Substitutions in a minibinder for a DUF3108 protein

The target is a DUF3108 domain-containing protein from Flavobacteriaceae.

Target sequence: MKNTILTILFCGIFQMVTAQNYIPTIKNNTELHYICKLHGQTRTLTLTTKIAYDKLVFDLDTRGVKSSIVILPEALKNGTELSYNQGEFAPVLNLKPTETFFMISQSAYQDLLKNDKFIYNNTTYVLDKNEDKNGAVIDGKSIDALHVIAQIDETEMWIVKNPEYPLICKITKNPLGINWTLVKIVDK

Starting binder sequence: SKKEKLKELFRQFTAAREELAEVEKKAAAAGAKPQTLFGYGDKDNPDHRRIAELKARIMELRKQIQNV

Predicted complex (target, then binder):
């Protein structure tokens, strides 16, 4: 009887140990490792972050091709479109003041929190209220992320719950054929 | 009508997505080296130019559907 009671309490306590979802910290020299599904091909891609005041730069490396992607402070705060650069690689790519890269803007994230939706690239994305769909697995760990679905098509995104750097850690079913998953974060 | 306009826009959207998938499959089978972050950017390759055109068309159709 005593051993049975201890077992029940231990199992109850064990069930109450909730996974505290990991919220990535984005610092200078943070490495973000992606698997990209591009036009039926799989490619690896690494973004290394550089933060200078309110400017964010991604040093991109994919199969030895290198580029610096510059997100302007205005875009970080108030951007409205995700860059899907279709041109040749440049050593430095300065994005438009409206463009972000691999993330939504801080204001779009606030709209998501406040209104359960945001508009990006002229498309409404709606918060999935099914909490079982939230979160994403990165390096074997559950991260704290919000699942959103495009209103007019089947595009899905997972937005990291970091108000300063709301990464799109996963995108699937993009009609442009451009999808990715963040699979590893390395802090230095 | 609004309903007929949406029906036509979604038809064009589906057609553009289907063509994009076919041209991308063709380009991948040809073994082209990646020339852009997101794939095929050889300006002298007509398939690569068509891929870029189709992606721009898909983005524009999303905008038009959103605003009907």
């Amino acid at each position: 009887m005593k051993n049975t009671i201890l077992t029940i309490l231990f199992c109850g306590i064990f069930q109450m140990v909730t996974a505290q979802n990991y919220i990535p910290t984005i610092k200078n020299n943070t490495e973000l490792h992606y698997i990209c599904k591009l036009h039926g091909q799989t490619r690896t891609l690494t973004l290394t972050t550089k933060i200078a005041y309110d400017k964010l730069v991604f040093d991109l490396d994919t199969r030895g091709v290198k580029s610096s992607i510059v997100i302007l402070p205005e875009a970080l705060k108030n951007g409205t479109e995700l860059s899907y650069n279709q041109g040749e690689f440049a050593p430095v790519l300065n994005l438009k003041p409206t463009e972000t890269f691999f993330m939504i803007s801080q204001s779009a994230y606030q709209d998501l929190l406040k209104n359960d939706k945001f508009i990006y690239n002229n498309t409404t994305y709606v918060l999935d209220k099914n909490e079982d769909k939230n979160g994403a697995v990165i390096d074997g760990k559950s991260i704290d992320a919000l699942h959103v679905i495009a209103q007019i098509d089947e595009t899905e995104m997972w937005i990291v719950k970091n108000p300063e750097y709301p990464l799109i850690c996963k995108i699937t079913k993009n009609p442009l054929g451009i999808n990715w998953t963040l699979v590893k974060i390395v802090d230095k | 009508s609004k309903k007929e306009k949406l029906k036509e826009l979604f038809r064009q959207f589906t057609a553009a997505r289907e063509e994009l998938a076919e041209v991308e499959k063709k380009a991948a089978a040809a073994g082209a080296k990646p020339q852009t972050l997101f794939g095929y950017g050889d300006k002298d390759n007509p398939d690569h130019r068509r891929i870029a055109e189709l992606k721009a068309r898909i983005m524009e159709l999303r905008k038009q559907i959103q605003n009907v």

All structures and binding effects described here are computed, not measured.

1. Problem: What does M59E, in the binder's second helix, do to the starting design? Solution: It gives a predicted loss. Both side chains touch target L176, but glutamate brings a charge beside that leucine, which may suit it less in this setting. Binder Q66 also loses contact with target N122. The starting design stays.

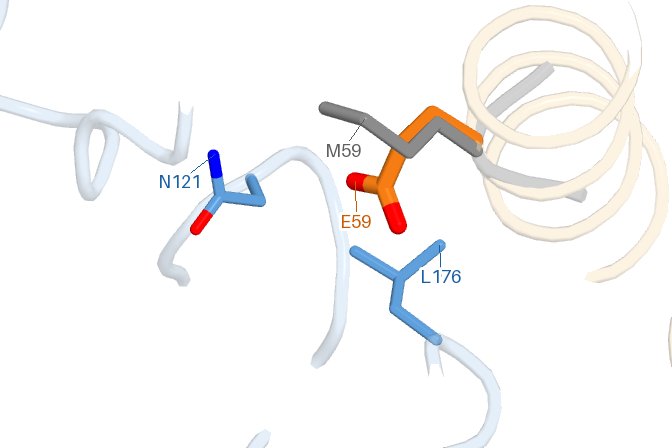
M59E near target N121 and L176, with the old side chain in gray, the new one in orange and target residues in blue. In every panel, a dashed line is a polar contact in that particular model; a bond that most other predictions lack is treated as absent in the text.

2. Problem: How does I65F, near the end of the second helix, fare? Solution: Predicted affinity is much lower. Phenylalanine meets target I152 as isoleucine does, but binder K55 loses its hydrogen bond to target Q86. The larger ring may shift how the helix sits. Isoleucine is retained.

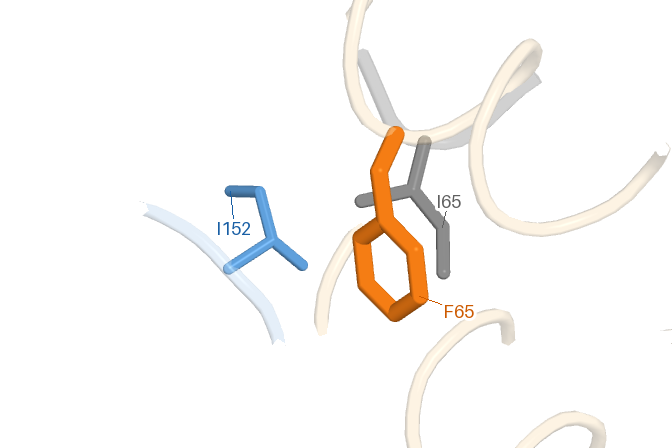
I65F beside target I152.

3. Problem: What follows from R17Y/F38H, in the first helix and the connecting loop? Solution: The variant ranks far worse, with no reliable binding pose. Beforehand, binder R17 forms a salt bridge with target E154, and binder F38 nestles among target Y84, F101, F102, I178 and W180. Polar histidine plausibly suits that hydrophobic pocket poorly, though either substitution could be responsible. Neither is kept.

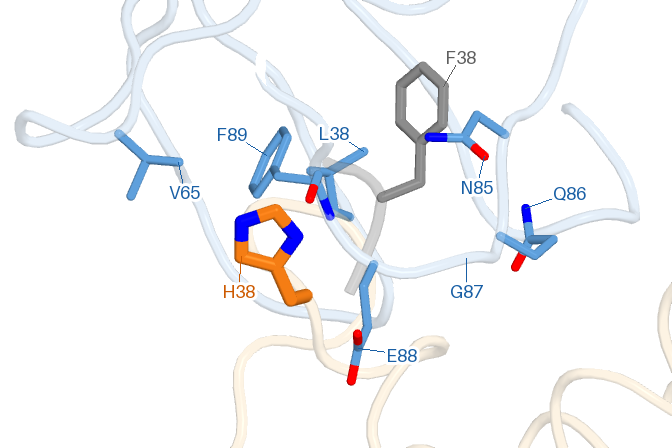
F38H, laid onto the earlier design's pose, with target L38, V65 and N85 through F89.

4. Problem: What is the effect of A21H/L37P, also in the first helix and loop? Solution: The ranking is essentially unchanged. Histidine reaches target H39, where alanine has no steady contact. Proline keeps leucine's contact with target F89 but trades target L60 and F101 for L45, and binder T36 leaves target Q86. These changes may offset each other, and the starting design remains in place.

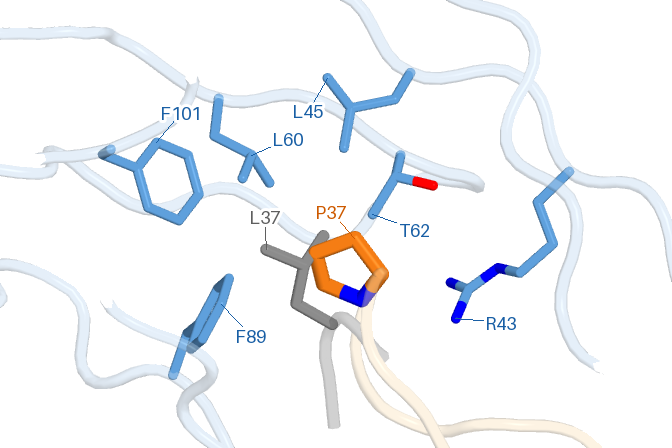
L37P among target L45, L60, F89 and F101.

5. Problem: How does A29D/K55R, with a substitution in each helix, compare? Solution: It outperforms the starting design in silico. Position 29 has no steady target contact before or after. Lysine 55 hydrogen-bonds to target H39 and Q86, whereas arginine bonds to the backbone of target L176 and lies against L176 and I178. Binder L20, A28 and L37 also gain contacts. Arginine's long reach and broad hydrogen-bonding tip offer a plausible explanation, but its effect is not isolated. Both substitutions carry forward.

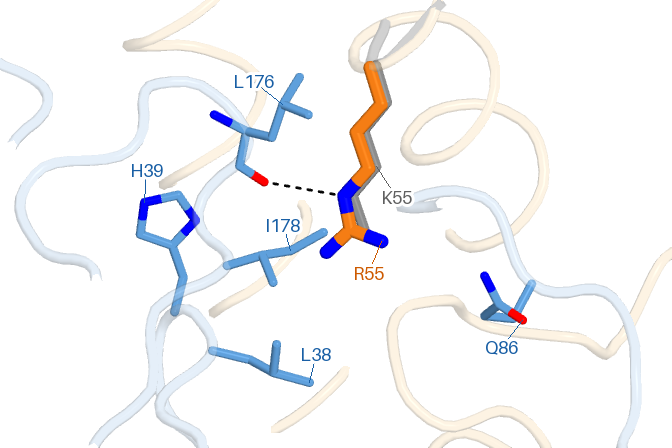
K55R with target H39, Q86, L176 and I178.

6. Problem: What happens with F10I/I58L/R62E, spread across both helices? Solution: There is a large predicted loss. Isoleucine 10 loses phenylalanine's contact with target I152, and leucine 58 keeps target L176 but gives up P175. Binder R62 has a salt bridge with target D153 and hydrogen bonds to target Y125 and T155. Glutamate bonds to target T123 instead and puts a negative charge beside D153. Repulsion is a likely contributor, although the substitutions cannot be separated. All are dropped.

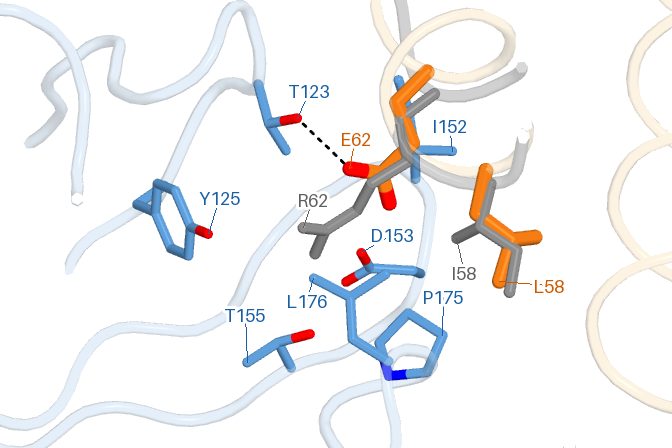
R62E and I58L near target D153, T155, P175 and L176.

7. Problem: What does E24L do in the first helix? Solution: Predicted affinity is higher. Glutamate hydrogen-bonds to target H39, while leucine simply rests against it, and binder A28 now reaches target G40. The gain comes even though binder L20 leaves H39 and binder R62 loses its bond to target Y125. A nonpolar neighbor may suit the histidine ring, and it avoids the cost of stripping water from a charge. E24L joins the best design so far.

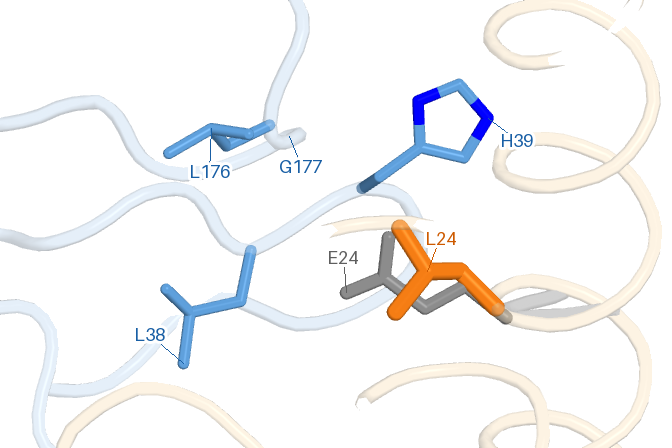
E24L beside target L38, H39 and L176.

8. Problem: Where does Y40F/R55K/R62V, in the loop and second helix, rank? Solution: It ranks far worse, and the complex cannot be modelled with confidence. In the best design so far, binder Y40 touches target Q41, R55 hydrogen-bonds to target Q86 and the L176 backbone, and R62 pairs with target D153. Valine cannot make that salt bridge, which may matter, but the tyrosine hydroxyl and the other arginine disappear too. None of the substitutions is kept.

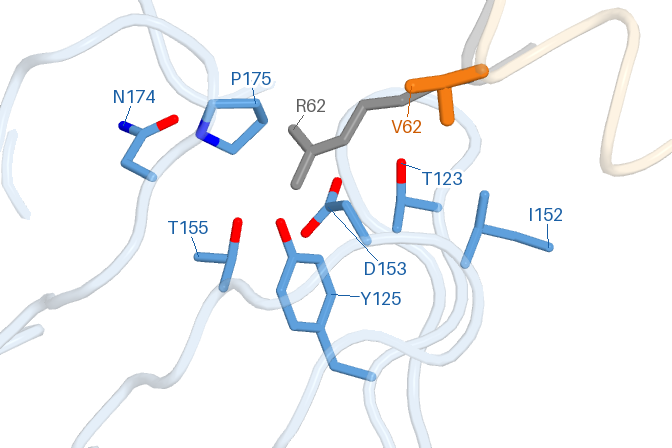
R62V with target I152, D153, T155 and P175.

9. Problem: How does the loop substitution T36Q perform? Solution: It underperforms in silico. Threonine sits against target Q86 and G87, with its backbone bonded to target R43, whereas glutamine only grazes target E88. Next to it, binder L37 loses target F89 and binder F38 loses target Y84. The longer side chain seems to unsettle the loop, so threonine stays.

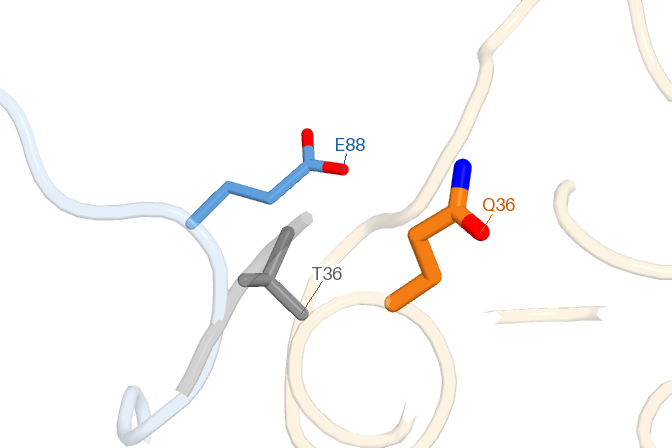
T36Q near target E88, with the old binder laid onto the new pose.

10. Problem: What comes of combining A21H/L37P/M59E? Solution: The result is a predicted gain. Histidine 21 meets target H39, which alanine only brushes, and hydrogen-bonds to the backbone of target P175. Proline 37 keeps target L45 and L60, gives up F89, F101 and a backbone bond to R43, and gains N85. Binder T36 now touches target F89 and bonds to the N85 backbone. Glutamate 59 keeps target L176 but loses N121, and binder R17 loses its salt bridge.

Earlier, A21H/L37P makes no difference and M59E ranks worse, so their value appears to depend on each other or on the substitutions adopted since. No single one can take the credit, and all carry forward.

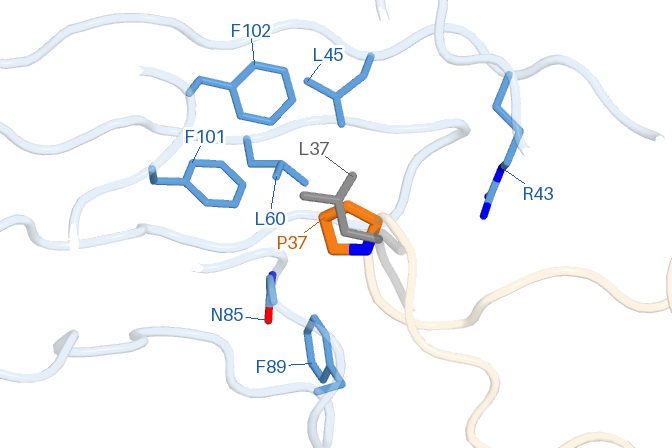
L37P with target L45, L60, N85 and F89.

11. Problem: What does F38W do in the loop? Solution: Predicted affinity is lower. Tryptophan touches the same target residues as phenylalanine: C36, L38, Y84, F102, I178 and W180. However, binder T36 loses its hold on target N85 and F89. The pocket may accept the bigger ring only by displacing the neighboring loop. Phenylalanine remains.

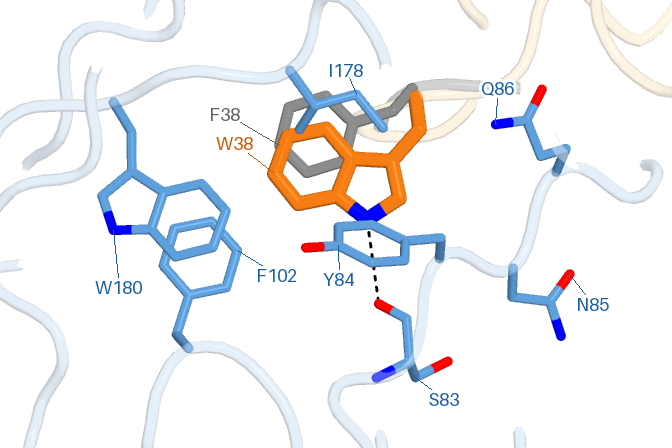
F38W among target Y84, F102, I178 and W180.

12. Problem: How does Q66R, at the end of the second helix, compare? Solution: It brings a large predicted loss. Glutamine hydrogen-bonds to both the backbone and side chain of target T124, while arginine bonds to the backbone of target N122 instead. Farther away, binder F38 loses target C36 and L38 and gains F101. An amide can both donate and accept hydrogen bonds, which may fit T124 better than a side chain that only donates. Glutamine is kept.

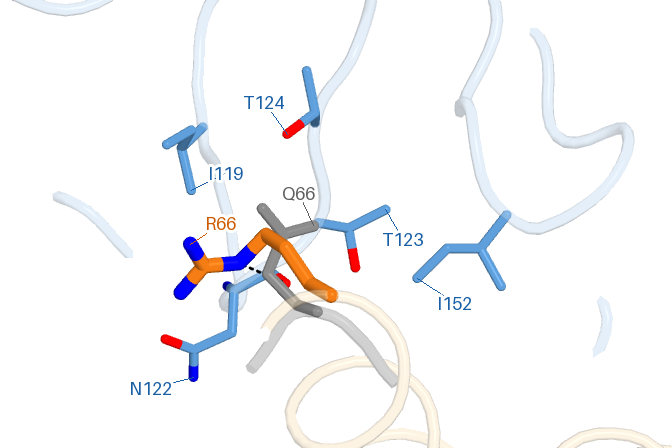
Q66R near target N122, T123 and T124.

13. Problem: What is the result of F10N/F13W in the first helix? Solution: The pair underperforms badly in silico. Asparagine 10 loses the contact with target I152, while tryptophan 13 meets target D153 and P175 as phenylalanine does. Binder R17 regains its salt bridge, but binder H21 and T36 lose their bonds to the target backbone. Lost nonpolar contact or added bulk could each be the cause. Both phenylalanines stay.

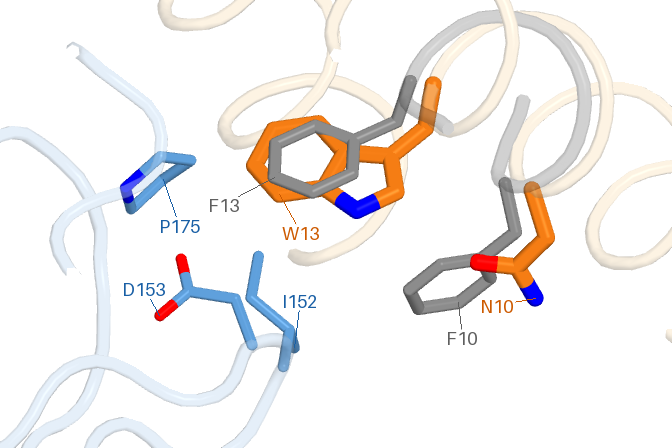
F13W and F10N with target I152, D153 and P175.

14. Problem: How does F10L/H21V/R55H, involving both helices, fare? Solution: Predicted affinity falls sharply. Leucine 10 makes no steady contact in place of phenylalanine's with target I152, and valine 21 loses histidine's links to target H39 and P175. Histidine 55 preserves arginine's hydrogen bonds but no longer reaches target I178. Smaller side chains probably leave the interface less well filled, though the share of each is unknown. The best design so far stands.

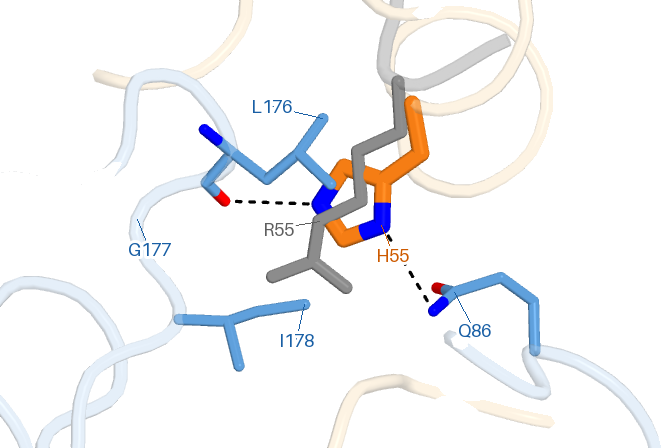
R55H with target Q86, L176 and I178.

15. Problem: What does F10H/R17K/Q35E, in the first helix and loop, change? Solution: Predicted affinity stays about level. Histidine 10 only skims target I152, lysine 17 keeps arginine's contact with target P175, and position 35 remains at the fringe near target V65. These positions seem to allow some variation, which cautions against blaming position 10 alone for earlier losses. The substitutions are not adopted.

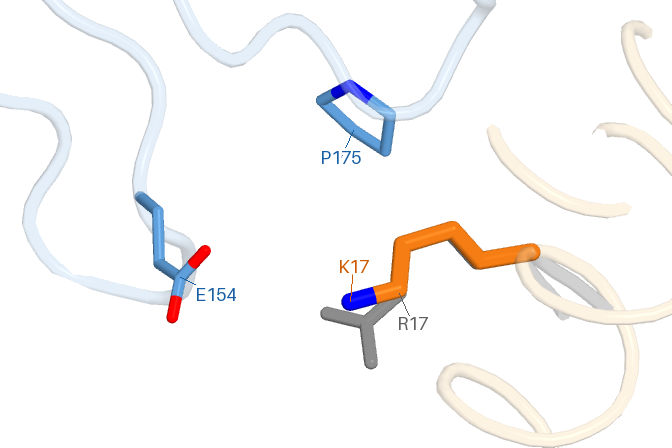
R17K near target E154 and P175.

16. Problem: What happens with H21N/R55E/R62V across the two helices? Solution: The design ranks far worse and has no dependable pose. The substitutions remove binder H21 from beside target H39 and P175, reverse the charge at position 55 by target Q86, and rule out the salt bridge from binder R62 to target D153. Any of these could contribute, and none is carried forward.

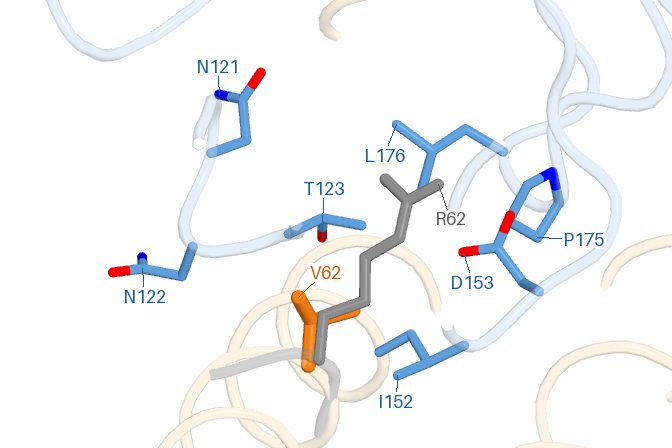
R62V, laid onto the earlier design's pose, near target I152, D153 and P175.

17. Problem: What is the effect of P34Y in the loop? Solution: It produces a predicted loss. Tyrosine keeps the backbone hydrogen bond to target R43 but lacks proline's close packing against that residue. Binder T36 also separates from target N85 and E88. Proline's rigid ring may hold the loop in a useful shape, and it is retained.

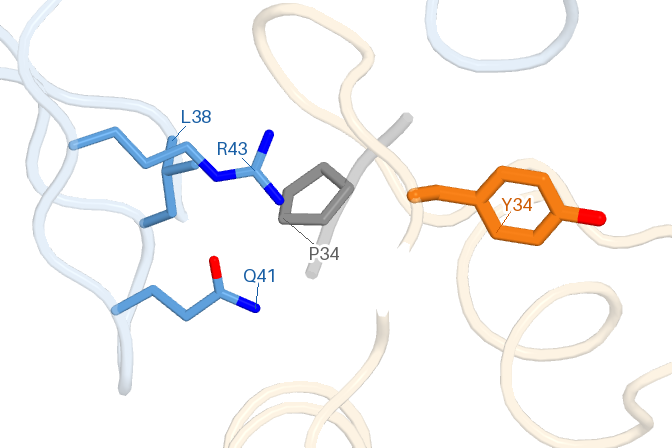
P34Y near target Q41 and R43.

18. Problem: How does F13L/Y40K, in the first helix and loop, perform? Solution: It underperforms by a wide margin in silico, with no trustworthy pose. Beforehand, binder F13 lies against target D153 and P175, and binder Y40 hydrogen-bonds to target Q41. Both aromatic rings go at once, so the loss cannot be assigned to either. Neither substitution is kept.

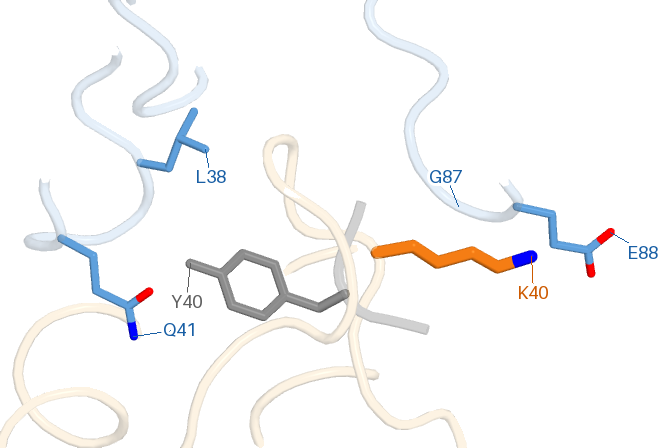
Y40K near target L38, Q41, G87 and E88.

The best design overall comes from trial 10 and carries A21H/E24L/A29D/L37P/K55R/M59E. It ranks far better than the start, and its interface is predicted with confidence.

Final binder sequence: SKKEKLKELFRQFTAAREELHEVLKKAADAGAKPQTPFGYGDKDNPDHRRIAELRARIEELRKQIQNV

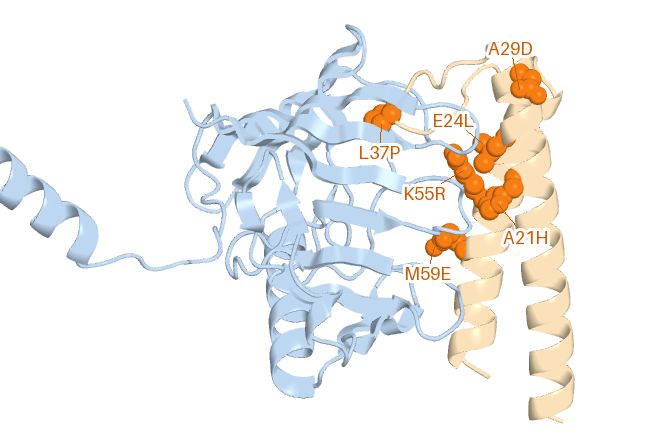
The final complex, with the target in pale blue, the binder in pale orange and side chains that differ from the start as orange spheres.

What does this target want from a binder? In the loop, the predictions favor F38 in the hydrophobic pocket formed by target Y84, F102, I178 and W180, with compact T36 and rigid P34 nearby. Larger residues rank worse at each of these positions. Binder P37 fits beside target L45 and L60, although its individual benefit is untested.

On the first helix, the predictions favor nonpolar L24 against target H39. The best design also places H21 between target H39 and P175, and aromatic F13 against P175. On the second helix, it has R55 by target Q86, L176 and I178, and positively charged R62 opposite target D153. The evidence for H21, F13 and both arginines comes from combined substitutions. Single substitutions support aliphatic I65 against target I152 and the amide of Q66 at target T124.

The predictions argue against extra bulk at binder positions 34, 36, 38 and 65, arginine at 66, and variants that remove R62. Positions 10, 17 and 35 appear more tolerant of the particular changes in trial 15, while the value of glutamate at 59 appears to depend on the rest of the binder.